Engineer: Two sequences to begin with. The target is a RICIN domain-containing protein from unclassified Streptomyces, possibly one domain of a longer chain: MTPGVTDAAVAAGPVRIRASRSGLCLSELADGDGALYLDECATAFPPMSLVPGASGTHRIQTDHPVAGIGCVGIINASKEAGARAGDDYCTPHDWIDFRIEAVPEAPGRQFRILPTHTGMCLTVAQDAVRLRTPVQQSPCTARDAEGQRFLIEPGT
The binder is a 63-residue helical minibinder, and this is the starting design: VKLAPKYQRGLQLIASHAKEEGLSDAERDALFAHFAARLAQVPKYSPAVIAEVRREYDELLRQ

In silico complex, binder last:
């Protein structure tokens, strides 16, 4: 199935990204280094926006109140499975670019989010009942599919 | 000077990329100019701080 990276259902602009199983939001920690975790959506930060990527992909731009504008990426442009996603410098290169694909077999409008430099999936390894579950990249597999599906909603 | 973690990682990454790809001096300067323009948007990163960061970039390029 061809990825739907240009799907009209994924509009540019402010967004909230939630793990589909738990409903918890992707967030930084207040005292953290920019790495992303699951957190309660009411306190999740920084504000995030989808913007066009360098090659017709997507970037997830952050507006951190202290550190300033950043982009979600795989920390250090790592190609390793298990590498953490985080709020990074918005480089002109594609290390912070994502493809976003609809998951047609899932209820509602759920998406996979794929770092373009590895072709893996953003993944949460733990259940919704665990705040601070890290966001990582891992191979896109049926075994891990539940943790690799996200809701991408208009932010406020 | 203490950069926020994302910028410290970003600095190391662009230097590493420049070396791995064998970028020219002009291309290396362009990478830093883009990075510096982003730092300049954050009020706490004064021109003096950015000059210090340039020296760190040059040092990373030599390693």
């Amino acid at each position: 199935m061809t990825p739907g990276v240009t799907d009209a259902a994924v509009a540019a602009g402010p967004v909230r990204i939630r793990a589909s199983r738990s409903g918890l939001c992707l967030s930084e920690l207040a005292d953290g280094d920019g790495a992303l975790y699951l957190d309660e959506c009411a306190t999740a930060f920084p504000p995030m926006s989808l913007v066009p990527g360098a090659s017709g992909t997507h970037r997830i731009q952050t507006d951190h109140p202290v550190a300033g504008i950043g982009c979600v990426g795989i920390i250090n442009a790592s190609k390793e499975a298990g590498a953490r996603a985080g709020d990074d410098y918005c480089t002109p290169h594609d290390w912070i670019d994502f493809r976003i694909e609809a998951v047609p077999e899932a209820p509602g409008r759920q998406f996979r989010i794929l770092p373009t430099h590895t072709g893996m999936c953003l993944t949460v390894a733990q259940d919704a009942v665990r705040l601070r579950t890290p966001v990582q990249q891992s191979p896109c597999t049926a075994r891990d599919a539940e943790g690799q599906r996200f809701l991408i909603e208009p932010g406020t | 000077v203490k950069l926020a973690p994302k910028y410290q990682r970003g600095l190391q990454l662009i230097a590493s990329h420049a070396k791995e790809e064998g970028l020219s001096d002009a291309e290396r300067d362009a990478l830093f100019a883009h990075f510096a323009a982003r730092l300049a948007q954050v009020p706490k990163y004064s021109p003096a701080v950015i000059a210090e960061v340039r020296r760190e970039y040059d040092e990373l390029l030599r390693q």
How does it sit?

Analyst: Its first two helices cover a patch of strands and loops. On helix 1, K6 forms a salt bridge with the target's D87, and R9 forms one with the target's D88. Both side chains also hydrogen-bond to target backbone: K6 at G68, R9 at D33 and D87. Further along, L13 packs on the target's N76, A77 and W95, and H17 on its H93 and W95. On helix 2, H34, F35 and R38 gather around the target's Y89. One caution: every structure and every verdict here is computed, and none comes from an experiment.

Engineer: Start on helix 2. If the binder carries D25→E, how is it predicted to fare against the working design?

Analyst: Likely on par, so the working design stays. Neither D25 nor E25 has a steady contact with the target, and both are acidic. A like-for-like swap away from the interface would be expected to matter little.

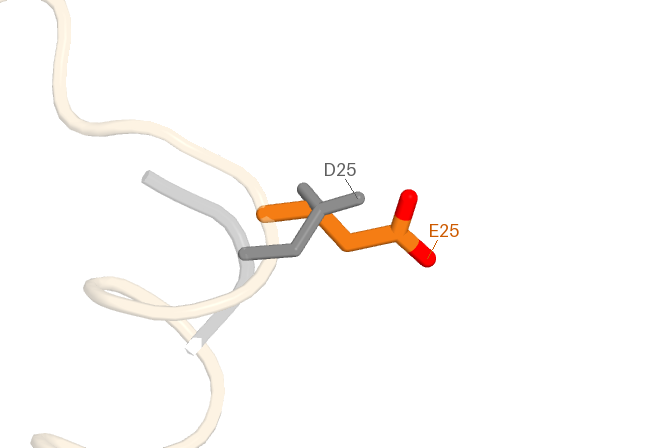
D25→E on the binder, with the old side chain in gray and the new one in orange; no target residue, which would be blue, is close enough to be drawn. In every panel, a dashed line is a polar contact in that particular model; only those that persist from model to model count as bonds in the text.

Engineer: Could F35→N, on the same helix, boost predicted binding?

Analyst: No, it likely reduces binding by a wide margin, and the change is dropped. F35 packs on the target's Y89, and its backbone hydrogen-bonds to that residue. With N35 the model settles on no reliable placement, so the new contacts can't be read. Probably a small polar side chain is a poor replacement for a ring packed against a tyrosine.

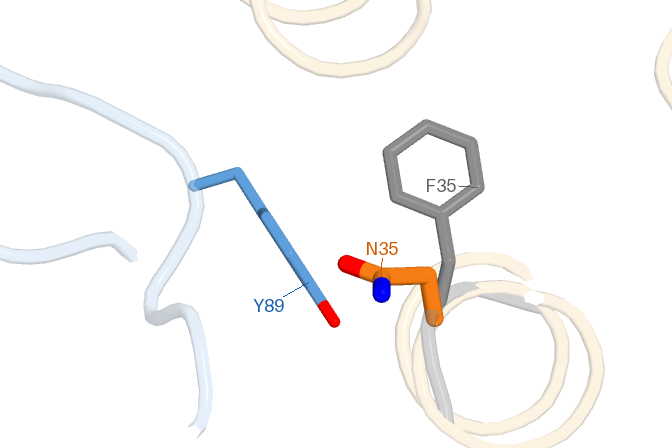
F35→N laid onto the earlier design's pose, beside the target's Y89.

Engineer: How does the L13→I variant, on helix 1, compare with the working design in predicted affinity?

Analyst: It falls short, so L13 stays. L13 packs on the target's N76, A77 and W95; I13 keeps N76 and W95 but loses A77. The two side chains are equally greasy, so the difference in shape is the likelier reason.

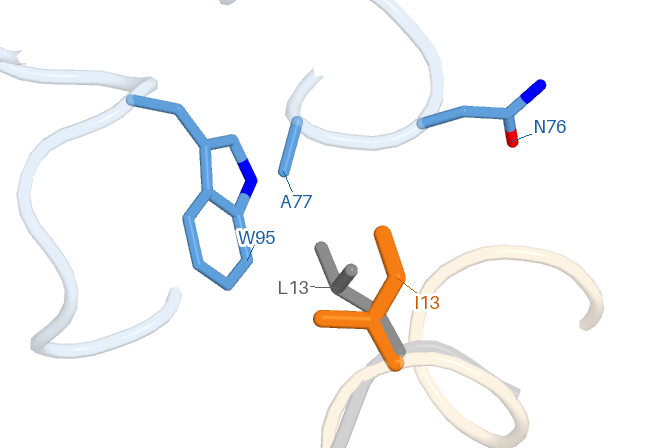
L13→I beside the target's N76, A77 and W95.

Engineer: Now a pair, R9→Q on helix 1 with R38→K on helix 2. How would that binder fare?

Analyst: Likely far worse than the working design, which is kept. R9 holds the salt bridge to the target's D88 and the backbone hydrogen bonds at D33 and D87, while R38 packs on the target's Y89. The variant's pose is too uncertain to read. Q9 has no charge to offer D88, which may be costly, but the pair can't divide the blame.

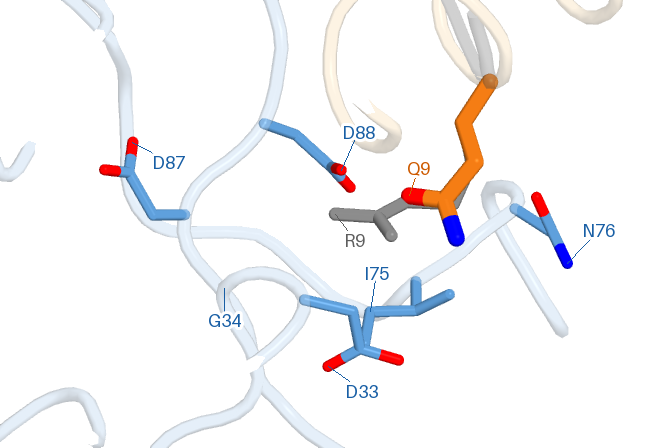
R9→Q laid onto the earlier design's pose, near the target's D33, G34, I75, N76, D87 and D88.

Engineer: Back to position 35. Could F35→Y improve predicted binding?

Analyst: No, binding likely stays level, and F35 is retained. Y35 keeps both the packing on the target's Y89 and the backbone hydrogen bond to it. The aromatic ring is still there, and the added hydroxyl finds no new partner.

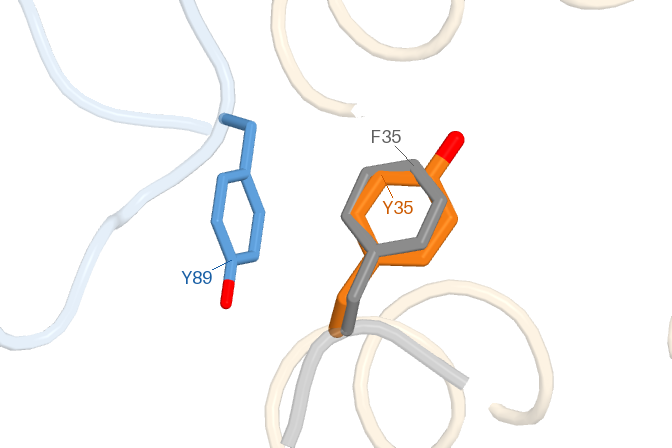
F35→Y beside the target's Y89.

Engineer: How does K6→L, on helix 1, compare in predicted affinity?

Analyst: It falls far short, and K6 stays. K6 pairs with the target's D87, hydrogen-bonds to the backbone of G68, and packs on A67, G70, D87 and D88. L6 gets no trustworthy pose. Leucine can't form a salt bridge, a likely handicap beside two aspartates.

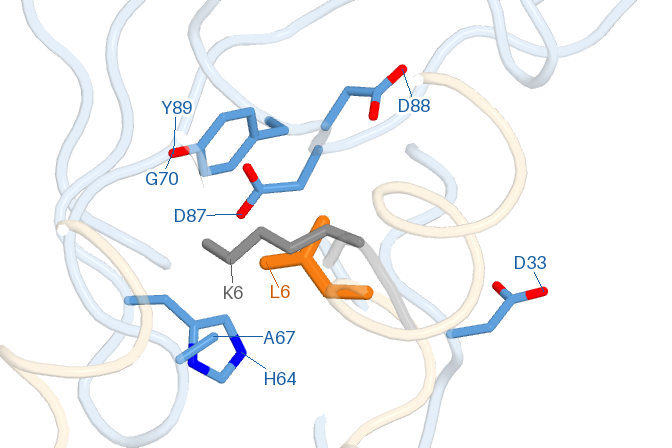
K6→L near the target's D33, H64, A67, G70, D87, D88 and Y89.

Engineer: Next, A4→T, in the loop just before helix 1. How would it fare?

Analyst: Likely worse than the working design, so A4 remains. Both A4 and T4 only graze the target's A67, and the contacts don't explain the drop.

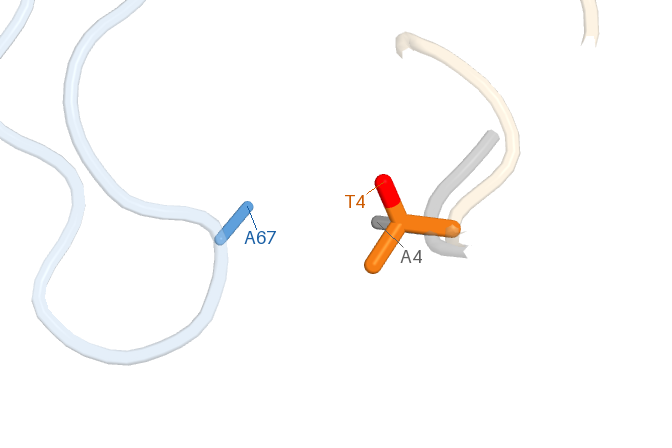
A4→T beside the target's A67.

Engineer: Another pair: H17→Y on helix 1 and F35→L on helix 2. Could they boost predicted binding together?

Analyst: Yes, they likely do, and both are carried into a new working design. Y17 packs on the target's H93 and W95, just as H17 does. L35 keeps the packing on the target's Y89 and the backbone hydrogen bond. The listed contacts are unchanged, so they don't show where the gain arises, or which change supplies it.

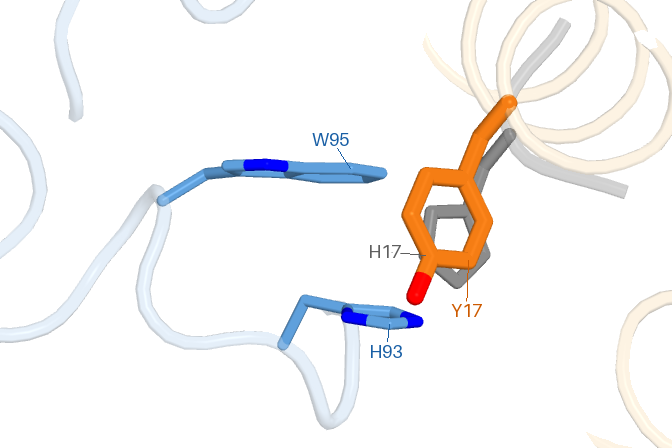
H17→Y beside the target's H93 and W95.

Engineer: On that new design, how does R9→K with R38→N compare?

Analyst: It falls far short, and both arginines stay. K9 keeps a positive charge, yet the model finds no dependable pose. Charge alone may not replace what R9 does at the target's D33, D87 and D88, though R38→N could share the fault.

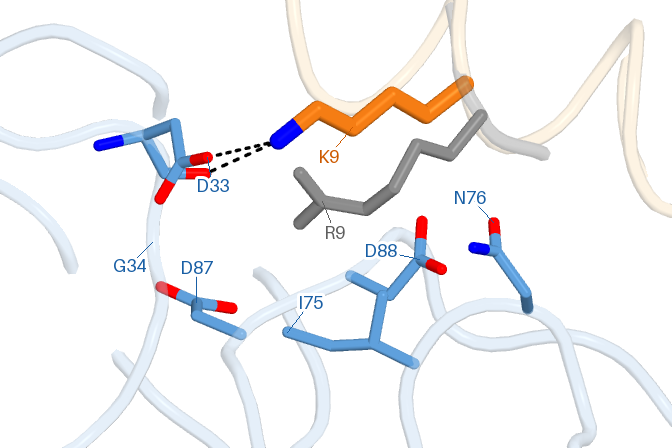
R9→K near the target's D33, G34, I75, N76, D87 and D88.

Engineer: And L13→I again, now with K44→H in the loop after helix 2?

Analyst: Likely worse than the working design, which is unchanged. I13 again misses the target's A77. H44 packs on the target's V66, where K44 makes only slight contact, but that doesn't rescue the pair. L13→I was also predicted worse alone on the earlier design, so it may be the burden here; K44→H remains untested by itself.

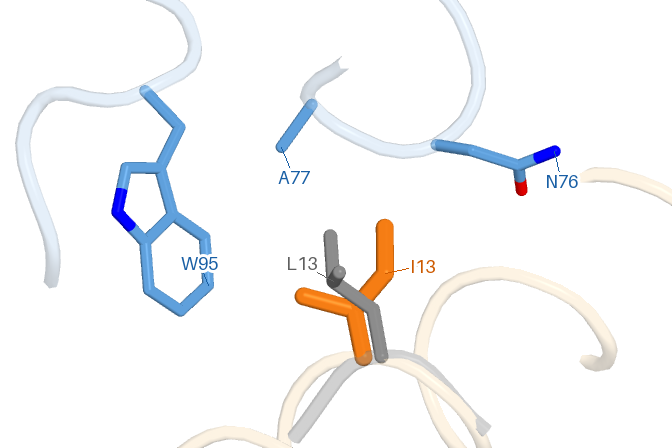
L13→I beside the target's N76, A77 and W95.

Engineer: Could R9→L, by itself, raise predicted binding?

Analyst: No, it likely reduces binding severely, and R9 is kept. This time no second change clouds the result. Leucine can neither pair with the target's D88 nor hydrogen-bond to the backbone of D33 and D87 through its side chain. The pose is unreliable, so that loss is a reasonable inference rather than something seen.

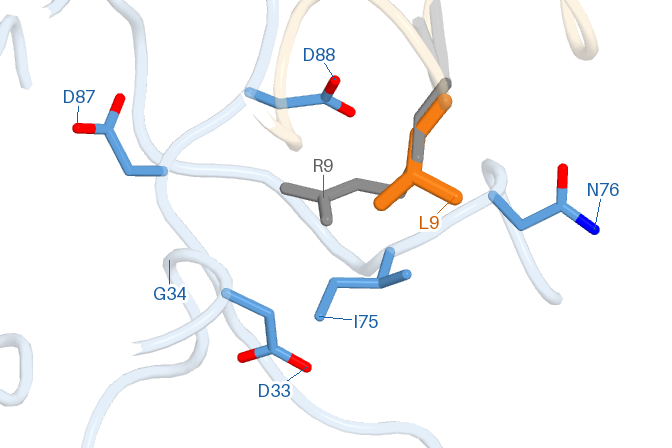
R9→L near the target's D33, G34, I75, N76, D87 and D88.

Engineer: How does R9→Y combined with L13→N compare in predicted affinity?

Analyst: It falls far short, so neither change is kept. Y9 hydrogen-bonds to the target's D33 and packs around it, but the salt bridge to D88 is gone. N13 gains hydrogen bonds at the target's N76, A77 and D88 while losing its packing on A77. K6 also loses its salt bridge with D87. New hydrogen bonds apparently don't repay the lost charge pairs, though the two changes can't be separated.

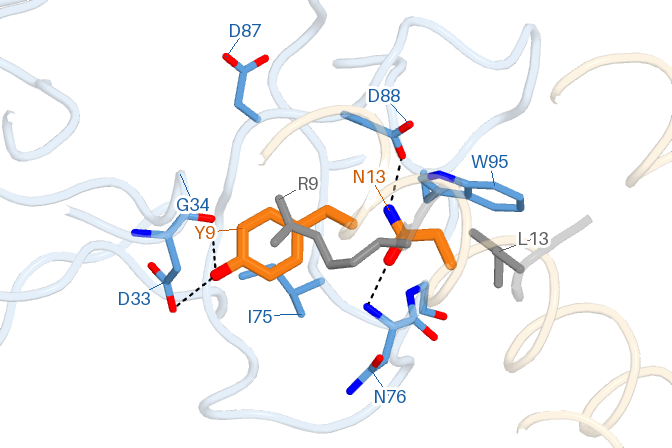
R9→Y and L13→N near the target's D33, G34, I75, N76, A77, D87, D88 and W95.

Engineer: What about A4→I with L13→Q?

Analyst: Likely far worse than the working design, which stands. I4 packs on the target's A67, more than A4 manages, but Q13 holds only N76 and loses A77 and W95. Polar glutamine is probably a poor match for W95, though the pair leaves the cause open.

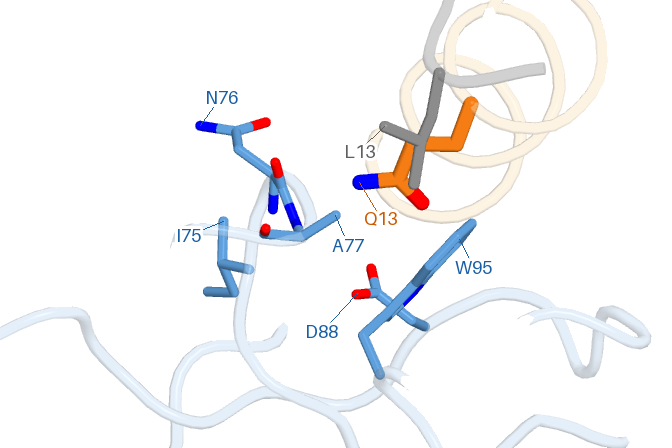
L13→Q near the target's I75, N76, A77, D88 and W95.

Engineer: Could R9→F boost predicted binding?

Analyst: No, it likely reduces binding sharply, and R9 stays. F9 keeps the packing on the target's I75 but loses the salt bridge to D88 and the hydrogen bonds to the backbone of D33 and D87. Here the loss is visible: greasy contact remains, while the polar and charged contacts vanish.

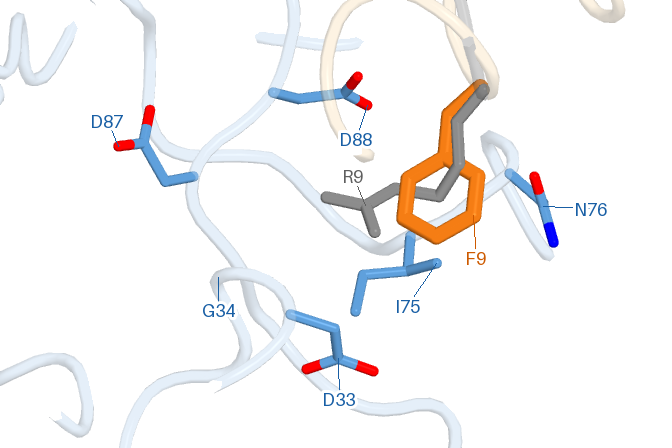
R9→F near the target's D33, G34, I75, N76, D87 and D88.

Engineer: How does A4→F compare with the working design?

Analyst: It is predicted to outperform it, and F4 is carried forward. Where A4 grazes the target's A67, F4 packs on both V66 and A67, and R38 now also packs on the target's I69. A larger greasy side chain beside valine and alanine plausibly accounts for the gain.

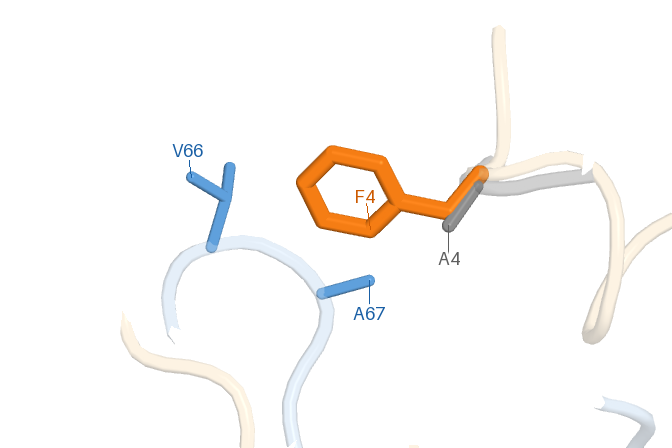
A4→F beside the target's V66 and A67.

Engineer: With F4 in place, how would F4→W fare?

Analyst: Likely far worse, so F4 stays. W4 still packs on the target's V66 and A67, but a hydrogen bond between the binder's Y17 and the target's H93 disappears. Tryptophan's extra bulk may be awkward here, though the contacts don't fully explain so large a drop.

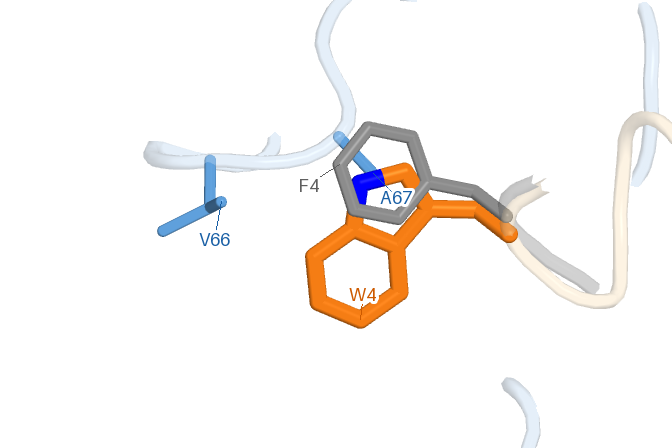
F4→W beside the target's V66 and A67.

Engineer: Could L13→M improve predicted binding?

Analyst: No, it likely reduces binding, and L13 is retained. M13 packs on the target's N76 and W95 but not A77, the same contact I13 loses. Greasiness alone doesn't seem to be enough; leucine's shape appears to suit this spot.

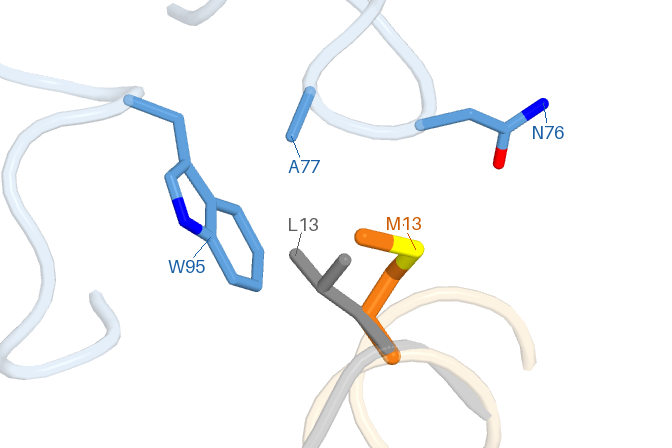
L13→M beside the target's N76, A77 and W95.

Engineer: How does R38→Y, on helix 2, compare in predicted affinity?

Analyst: It outperforms the working design and replaces it. R38 packs on the target's I69 and Y89; Y38 keeps both and adds C90. An aromatic ring probably suits this surface better than a charged chain with no charged partner. The Y17 hydrogen bond to the target's H93 is lost here too, so losing it needn't spoil a design.

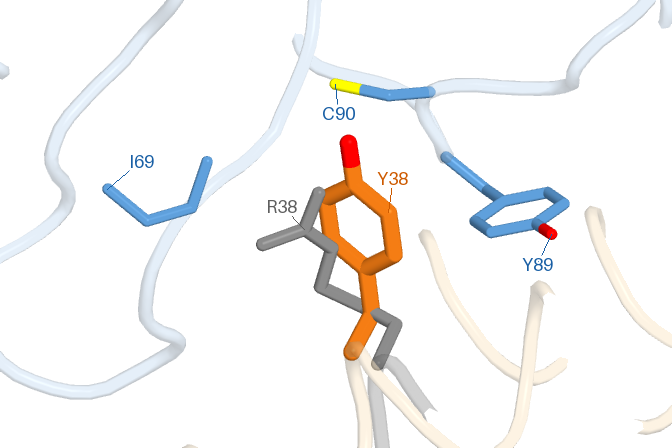
R38→Y beside the target's I69, Y89 and C90.

Engineer: One more at the loop: F4→I on this design?

Analyst: Likely worse than the working design, so F4 stays. I4 packs on the target's A67 but loses V66, and K6 no longer packs on the target's G70. Isoleucine is greasy but smaller than phenylalanine, and probably covers less of the patch.

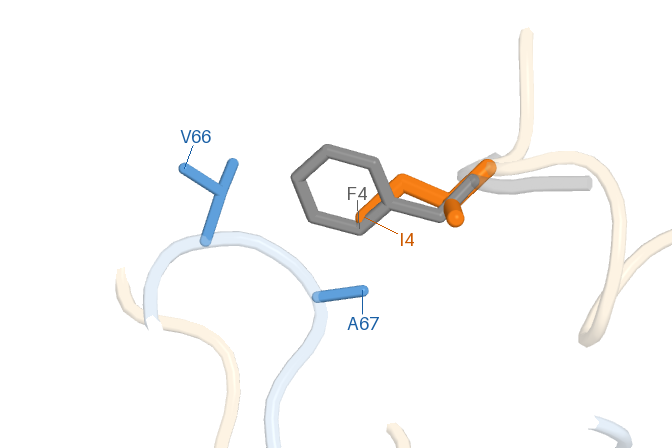
F4→I beside the target's V66 and A67.

Engineer: So which design ends up on top?

Analyst: The one carrying A4→F, H17→Y, F35→L and R38→Y, predicted to be far better than the start: VKLFPKYQRGLQLIASYAKEEGLSDAERDALFAHLAAYLAQVPKYSPAVIAEVRREYDELLRQ

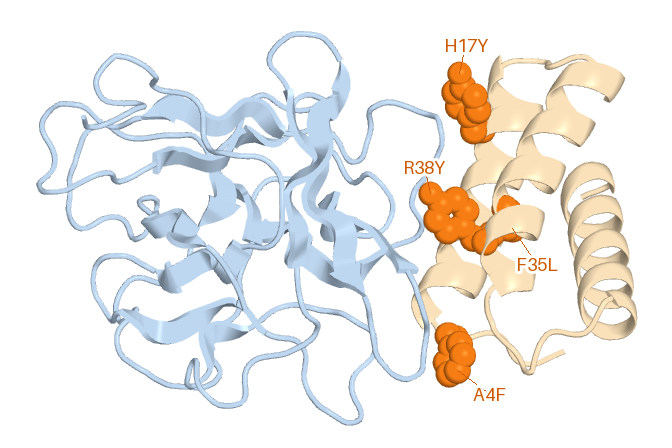
The whole final complex, with the target in pale blue, the binder in pale orange, and the side chains that differ from the start as orange spheres.

Engineer: What does this target want from a binder?

Analyst: The predictions favor a charged core on helix 1. Position 9 wants arginine: every replacement tried there is predicted far worse, and leucine and phenylalanine fail without any second change. Position 6 wants lysine facing the target's D87, although leucine is the only substitute tested.

Beside that core, position 13 favors leucine against the target's N76, A77 and W95. Isoleucine and methionine each cost something alone; asparagine and glutamine appear only in poor pairs. Position 4 favors phenylalanine over the target's V66 and A67, with isoleucine and tryptophan both predicted worse.

On helix 2, position 38 favors tyrosine against the target's I69, Y89 and C90. Position 35 tolerates phenylalanine or tyrosine, but not asparagine. Leucine there, like tyrosine at 17, is supported only as part of a pair, so its own share is unknown.

What to avoid is removing charge opposite the target's D87 and D88, or putting a small polar side chain against Y89. A new contact isn't proof of a gain, either: several variants add one and are still predicted to bind worse.